Mutating a minibinder against the bacterial RNA-binding protein Hfq

The target was Hfq, with this sequence: MIEEGANIMSKPQINIQDSFLNQARRDRVAVTLHLADGSDLYGKIIAFDSFTVVILNEERDEQYLVYKHAVASIQPAENIRWNQQPAREGTRPPTDTRRDR

The starting minibinder was: SPAVFRIGDMSKEELLAYAIDAARYYRRQGASPEELLEVGRSIFRAALAAYAASQGEGSRMSPDELEAAIDPLMRDFEELLRQ

A model of the two together, with the target as the first chain:
């Protein structure tokens, strides 16, 4: 019963967060990770697995690892408007396309 | 944030401490001993692979090299986790 990599990645129980992470990584969309402790982490997702996400902040050339349970939500730079953010006027940075780092 | 580990500062002691904190969090959430080992391996694999890649193309590890580098970290991790 165990198929190699498929056992971890192909299980149909992958939550929607993992599907989003894969799409953001493939599309190279920058994201802001809102962490459970109230802090934020900005960058592009370059890798992730069942327990971890690796973020690259290209501006600083720095890589960060965070375990998934510490992530409360993920805000993509491109996709957020159609999905779940009706209050775009009140939450947008007033100065344009700031880097939210 | 203590949830974030900066890979460019790669210190063995800091990576171990981070993995232990993560494993203790998962243990409080009900993870089995086997799942805690997976948490540790996941963290070490991700950190070492990203660090190696950041050092240039010639520094990438094969899967076998990566697992070999992880083994001593796992021994220390298991020892520390038994507290």
């Amino acid at each position: 019963m165990i198929e190699e990599g498929a056992n971890i990645m192909s299980k149909p129980q992958i939550n929607i967060q993992d599907s989003f992470l894969n799409q953001a990584r493939r599309d190279r969309v920058a994201v802001t990770l809102h962490l459970a402790d109230g802090s934020d982490l900005y960058g592009k997702i370059i890798a992730f697995d069942s327990f971890t996400v690796v973020i690259l902040n290209e501006e600083r050339d720095e890589q960060y690892l965070v375990y998934k349970h510490a992530v409360a939500s993920i805000q993509p730079a491109e996709n957020i408007r159609w999905n779940q953010q009706p209050a775009r006027e009140g939450t947008r940075p007033p100065t344009d396309t700031r880097r939210d780092r | 944030s203590p949830a974030v580990f900066r890979i460019g500062d790669m210190s063995k002691e800091e990576l171990l401490a981070y993995a232990i904190d993560a494993a203790r969090y998962y243990r409080r959430q009900g993870a089995s001993p086997e799942e805690l080992l997976e948490v540790g391996r996941s963290i070490f694999r991700a950190a070492l692979a990203a660090y190696a890649a950041s050092q240039g193309e010639g520094s990438r590890m094969s899967p076998d090299e990566l697992e070999a580098a992880i083994d001593p970290l796992m021994r220390d991790f298991e020892e520390l986790l038994r507290q």

Every structure and binding outcome here came from prediction, and nothing was measured.

The first design mutated Ala47 to Phe in the binder's second helix, where the alanine grazed Hfq Leu65. The result was a large predicted loss. No reliable binding arrangement emerged, possibly because there was too little room for a ring.

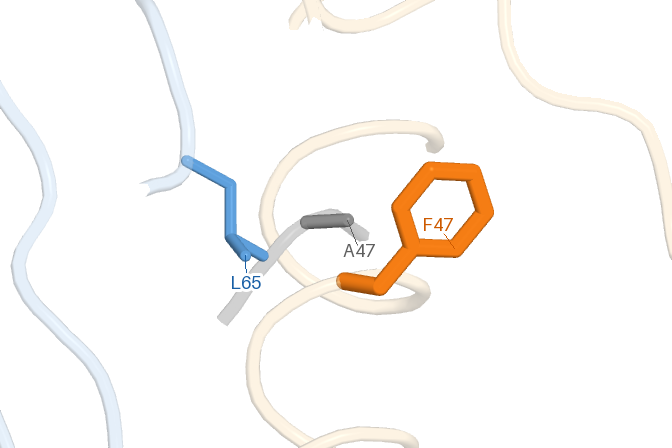
Ala47 to Phe beside Hfq Leu65, with the old side chain gray, the new one orange and the target blue. In every panel, a dashed line is a polar contact in that particular model; only those that persist from model to model count as bonds in the text.

Ile7 to Tyr changed a binder loop residue that lay against Hfq Gln63 and Leu65 and shared a backbone hydrogen bond with Gln63. This was predicted to be strongly deleterious. The binder's placement became uncertain, suggesting that the larger, more polar tyrosine fitted poorly there.

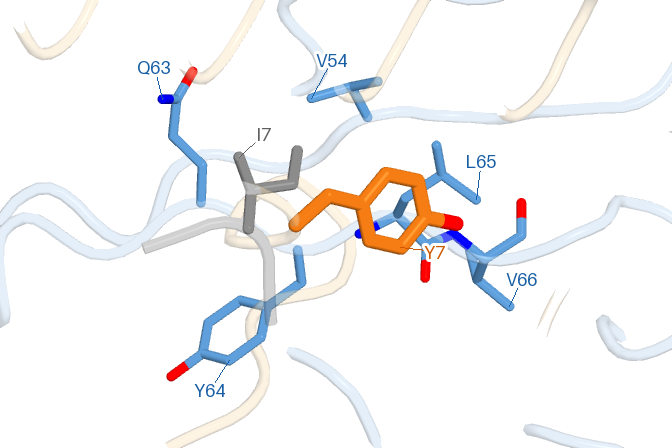
Ile7 to Tyr, overlaid on the parent's pose near Hfq Gln63, Tyr64 and Leu65.

In the binder's first helix, Tyr26 to His replaced a ring that contacted Hfq Phe51, Tyr67 and His69 and hydrogen bonded to that histidine. The mutation was predicted to destabilize the complex severely. The model gave no dependable contacts, but keeping an aromatic ring was apparently not enough.

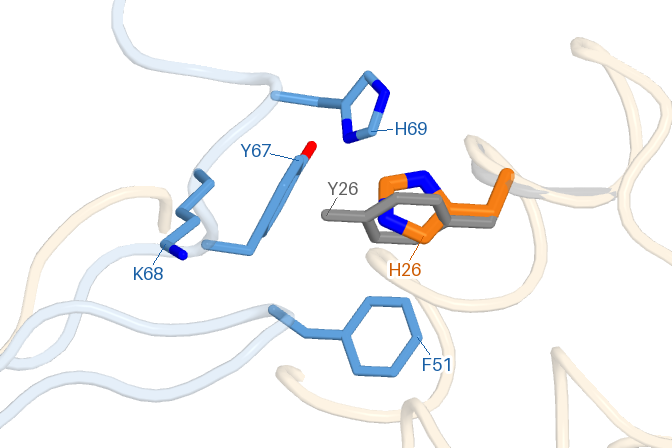
Tyr26 to His, overlaid on the parent's pose near Hfq Phe51, Tyr67 and His69.

Glu38 to Trp altered a second-helix residue resting against Hfq Phe51. It gave a predicted loss. The tryptophan still met Phe51, but the backbone of binder Ala50 lost its hydrogen bond to Hfq Gln63, so the added bulk may have shifted the helix.

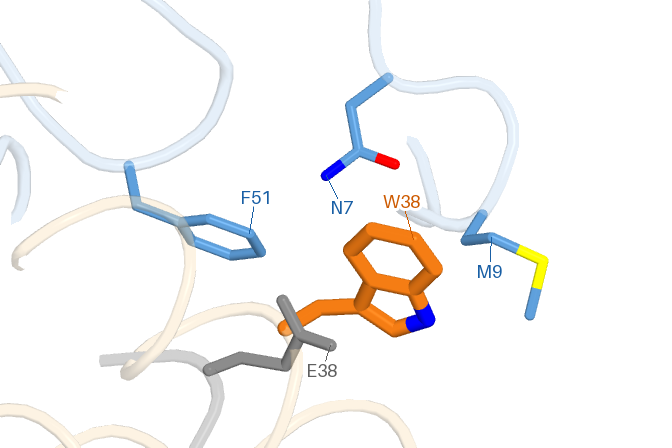
Glu38 to Trp with Hfq Asn7, Met9 and Phe51.

The next design combined Gly8 to Arg, at a loop position brushing Hfq Gln63, with Ser42 to Ile in the second helix. The serine had hydrogen bonded to Hfq Asp49 and touched Phe51. Together they brought a large predicted loss, and the binder had no convincing position. Either losing glycine's flexibility or crowding the serine's site could have been responsible.

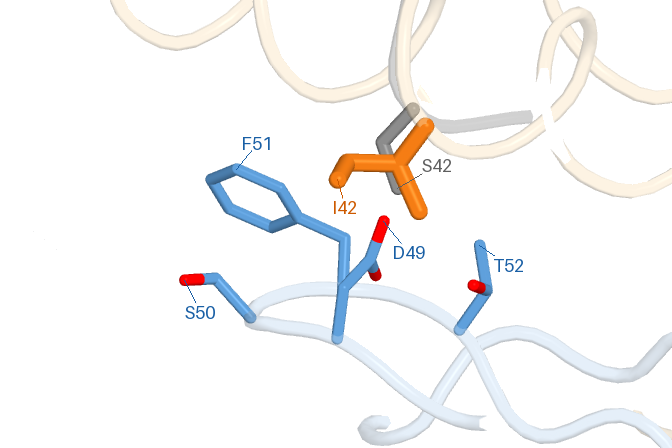
Ser42 to Ile, overlaid on the parent's pose near Hfq Asp49, Phe51 and Thr52.

Tyr18 to Ala in the first helix came with Ser54 to Asn in the second. The tyrosine had rested on Hfq Leu65 and Tyr67 and hydrogen bonded to their backbones, while the serine only skimmed Hfq Gln63. The pair was predicted to be highly deleterious, leaving the complex poorly defined. Removing the tyrosine seemed the likelier cause, though neither mutation was tried alone.

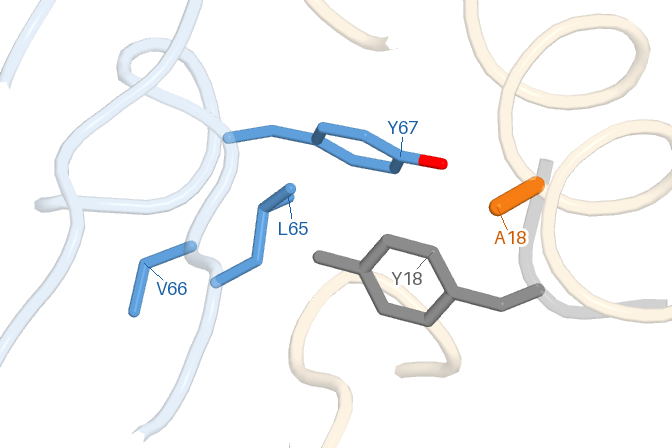
Tyr18 to Ala with Hfq Leu65, Val66 and Tyr67.

Tyr26 to Glu returned to the binder ring beside Hfq Phe51, Tyr67 and His69. It was predicted to be neutral, and the parent was kept. Glutamate touched and hydrogen bonded to Hfq Tyr67. Binder Ile7 and Val39 gained contacts with Hfq Tyr64 and Tyr67, respectively, while binder Ser1 lost its bond to Hfq Asp37. The new interactions may have offset those given up.

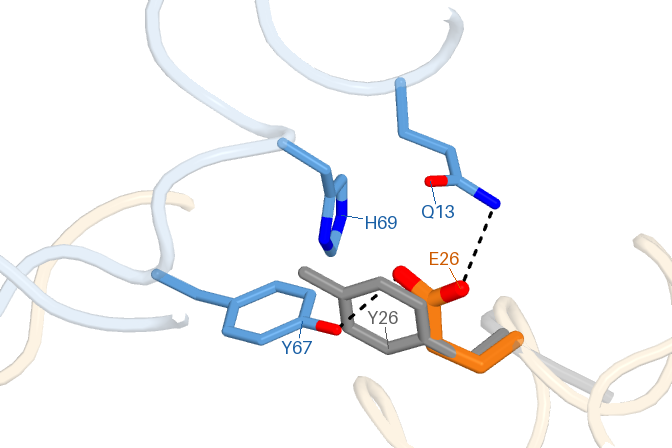
Tyr26 to Glu near Hfq Gln13, Tyr67 and His69, with the parent overlaid on the new pose.

Glu35 to Tyr changed a second-helix residue that scarcely reached Hfq Phe51. A large predicted loss followed. The tyrosine settled against Phe51, but binder Ile7 no longer packed against Hfq Leu65, nor binder Tyr26 against Hfq His69. A local contact seemed to come at the expense of the wider fit.

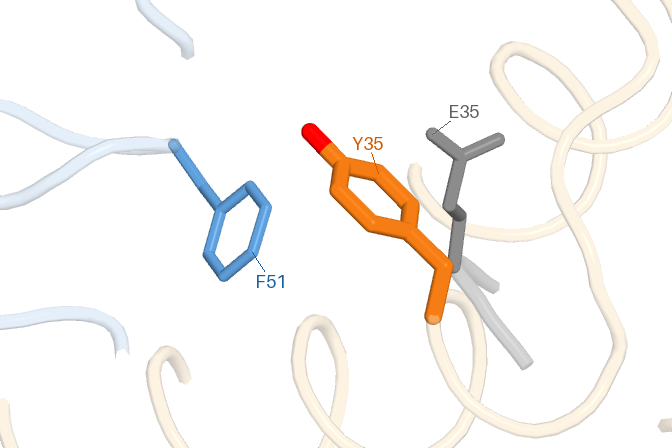
Glu35 to Tyr beside Hfq Phe51.

Tyr26 to Asn put a short amide in place of the ring contacting Hfq Phe51, Tyr67 and His69. This was predicted to destabilize the complex greatly, and no trustworthy pose was found. Since glutamate had been tolerated, asparagine and histidine perhaps lacked the reach or charge to form substitute interactions.

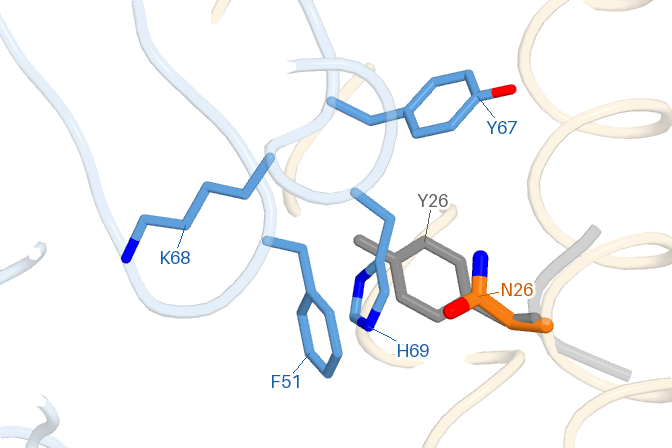
Tyr26 to Asn, overlaid on the parent's pose near Hfq Phe51, Tyr67 and His69.

Asp21 to Arg reversed a charge in the first helix, at a position with no consistent Hfq contact. It was predicted to be beneficial, and this design became the parent. Arginine made no lasting contact either, so the contacts did not explain the gain.

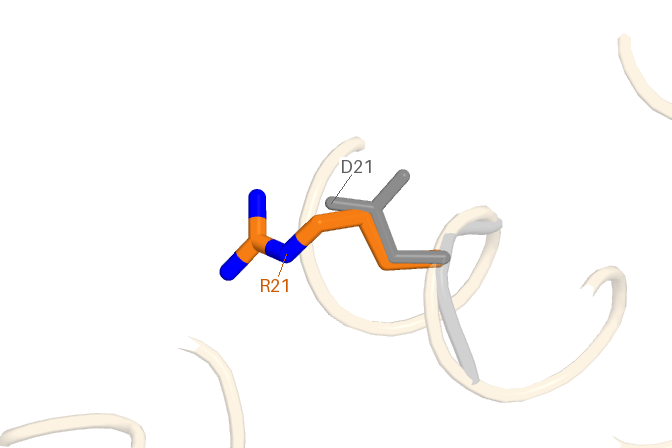
Asp21 to Arg, with the parent overlaid on the new pose and no Hfq residue close enough to draw.

Ala46 to Leu and Ala50 to Val enlarged two second-helix residues. Ala46 had lightly touched Hfq Thr52, Val54 and Leu65, and the Ala50 backbone had hydrogen bonded to Hfq Gln63. The pair was predicted to stabilize the complex and was carried forward. Leucine reached Hfq Glu3, Phe48, Asp49, Thr52 and Val54, while valine met Hfq Val54 and Gln63. Binder Ile7 also picked up Hfq Val54, and binder Ser42 gained a hydrogen bond to Hfq Thr52. The larger aliphatic groups probably filled space the alanines had left open, although their separate contributions were unknown.

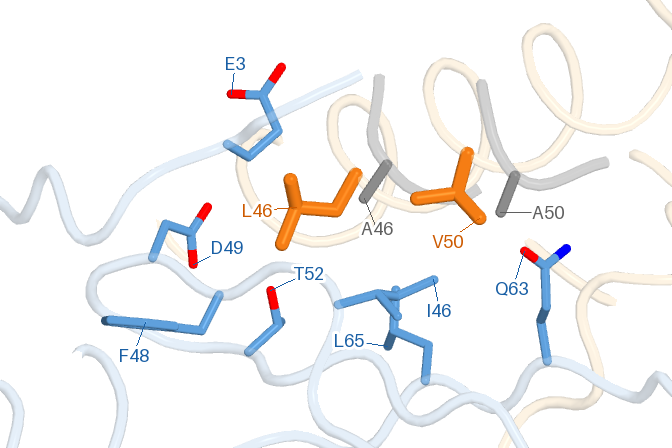
Ala46 to Leu and Ala50 to Val with Hfq Phe48, Asp49, Thr52, Gln63 and Leu65.

Ser1 to Gln was paired with Glu38 to Asn. The binder's terminal serine had hydrogen bonded to Hfq Asp37, and the glutamate had leaned on Hfq Phe51. Against the new parent, the predicted loss was large. Asparagine kept the Phe51 contact, but glutamine found no steady partner. The missing hydrogen bond or asparagine's poorer helix propensity may have contributed.

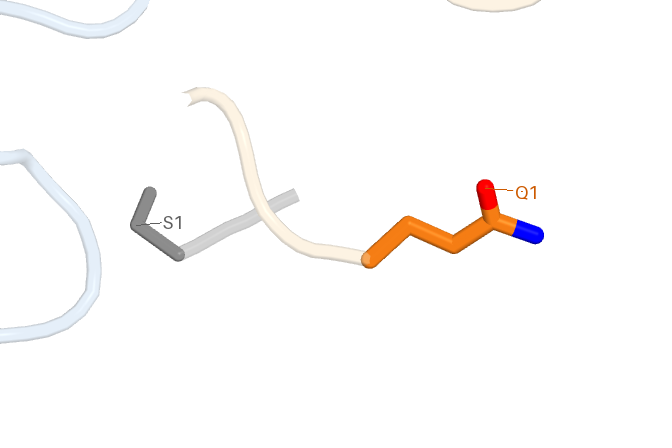
Ser1 to Gln, with the parent overlaid on the new pose and no Hfq residue near enough to show.

Another design joined Ile7 to His with Ser42 to Tyr. The isoleucine had contacted Hfq Val54, Gln63 and Leu65, while the serine touched Hfq Phe51 and hydrogen bonded to Asp49 and Thr52. The combination was predicted to be severely deleterious. The binder could not be placed reliably, as in earlier designs with a polar ring at position 7 or added bulk at 42, so either mutation could have been the cause.

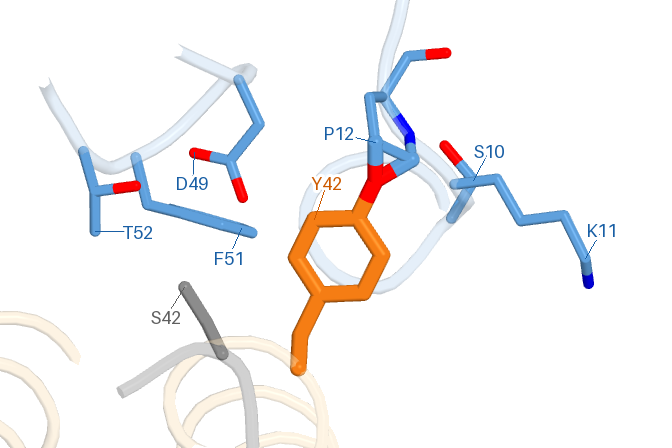
Ser42 to Tyr among Hfq residues including Asp49, Phe51 and Thr52.

Phe5 to Pro changed the binder's strand where its backbone hydrogen bonded to that of Hfq Leu65. This produced a large predicted loss, with no well-defined complex. Proline lacks an amide hydrogen and restricts the backbone, so it probably disrupted the strand pairing.

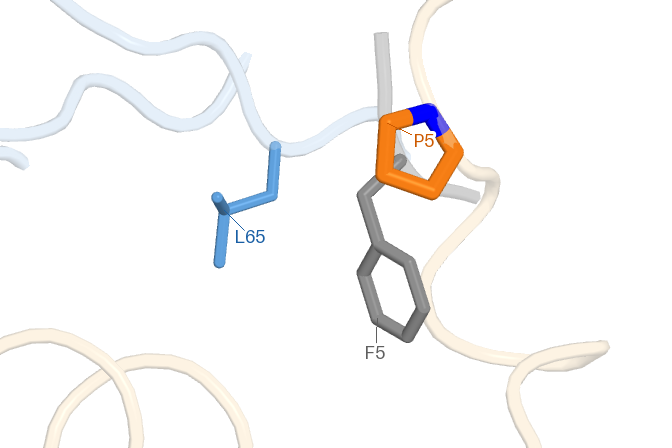
Phe5 to Pro beside Hfq Leu65.

Phe5 to Trp, at the same strand position opposite Hfq Leu65, accompanied Leu46 to Lys, where leucine had contacted Hfq Glu3, Phe48, Asp49, Thr52 and Val54. They were predicted to destabilize the complex substantially. Tryptophan preserved the backbone bond, and lysine formed a salt bridge with Hfq Asp49. However, binder Ile43 lost contact with Hfq Thr52 and Leu65, and binder Ile7 with Hfq Val54. A charge in this largely nonpolar patch may have loosened the packing, though tryptophan could have shared the blame.

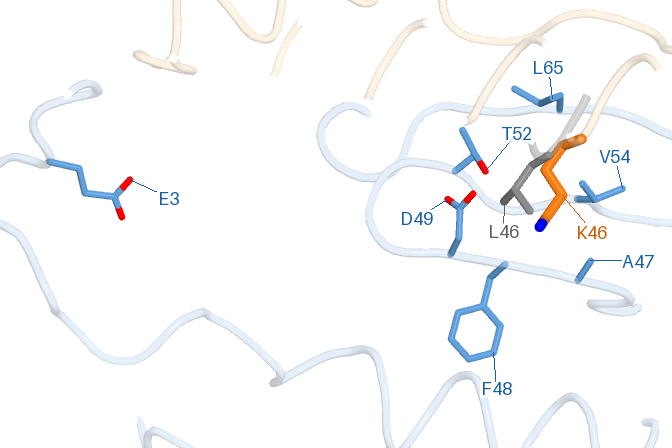
Leu46 to Lys with Hfq Phe48, Asp49, Thr52, Val54 and Leu65.

Ser42 to Ala removed the hydroxyl from the binder residue that hydrogen bonded to Hfq Asp49 and Thr52 and touched Phe51. It gave a predicted gain and was kept. Alanine still met Phe51, while binder Ala3 gained a backbone bond with Hfq Tyr67 and binder Tyr18 bonded to the backbone of Hfq Val66. Binder Ile7 traded Hfq Val54 for Tyr64, and binder Tyr25 and Tyr26 left Hfq Tyr67. A small, helix-favoring residue may have let the binder seat better, outweighing the serine's hydrogen bonds.

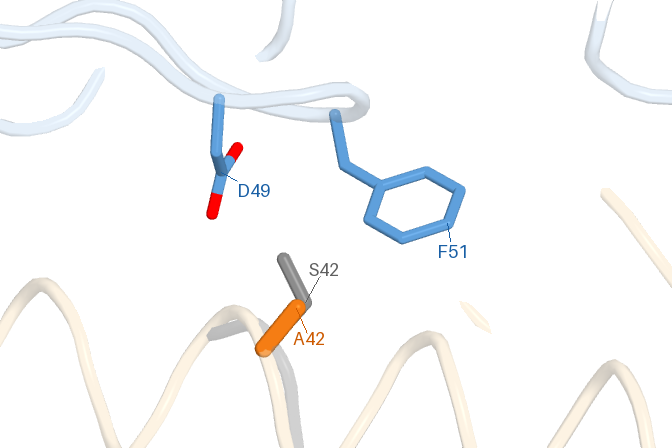
Ser42 to Ala near Hfq Asp49 and Phe51, with the parent overlaid on the new pose.

The best design overall carried Asp21 to Arg, Ser42 to Ala, Ala46 to Leu and Ala50 to Val, a large predicted gain over the start. Its sequence was: SPAVFRIGDMSKEELLAYAIRAARYYRRQGASPEELLEVGRAIFRLALAVYAASQGEGSRMSPDELEAAIDPLMRDFEELLRQ

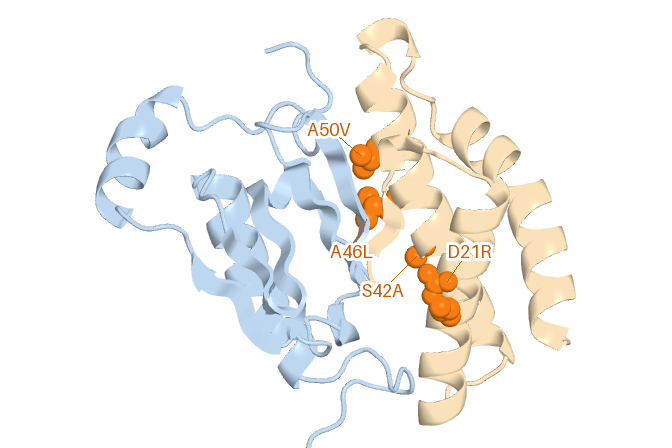
The final complex, with Hfq pale blue, the binder pale orange and the mutated side chains as orange spheres.

The predictions favored a binder that paired the backbone of residues 3, 5 and 7 with Hfq Tyr67, Leu65 and Gln63. In the best model, binder Val4 and Ile7 added aliphatic packing, Ser1 bonded to Hfq Asp37, Arg6 formed a salt bridge with Hfq Glu62, and binder Tyr18 bonded to the target strand. Binder position 26 accepted tyrosine or glutamate, and arginine was preferred to aspartate at 21 for unclear reasons.

Along the second helix, the predictions favored a small residue at 42 against Hfq Phe51, and medium aliphatic residues at 46 and 50 around Hfq Val54. They disfavored proline at binder position 5, histidine or asparagine at 26, and the aromatic replacements tried at 7, 35, 38 and 47. Bulk at 42, lysine at 46 and alanine at 18 also looked worth avoiding, though that evidence came only from paired mutations.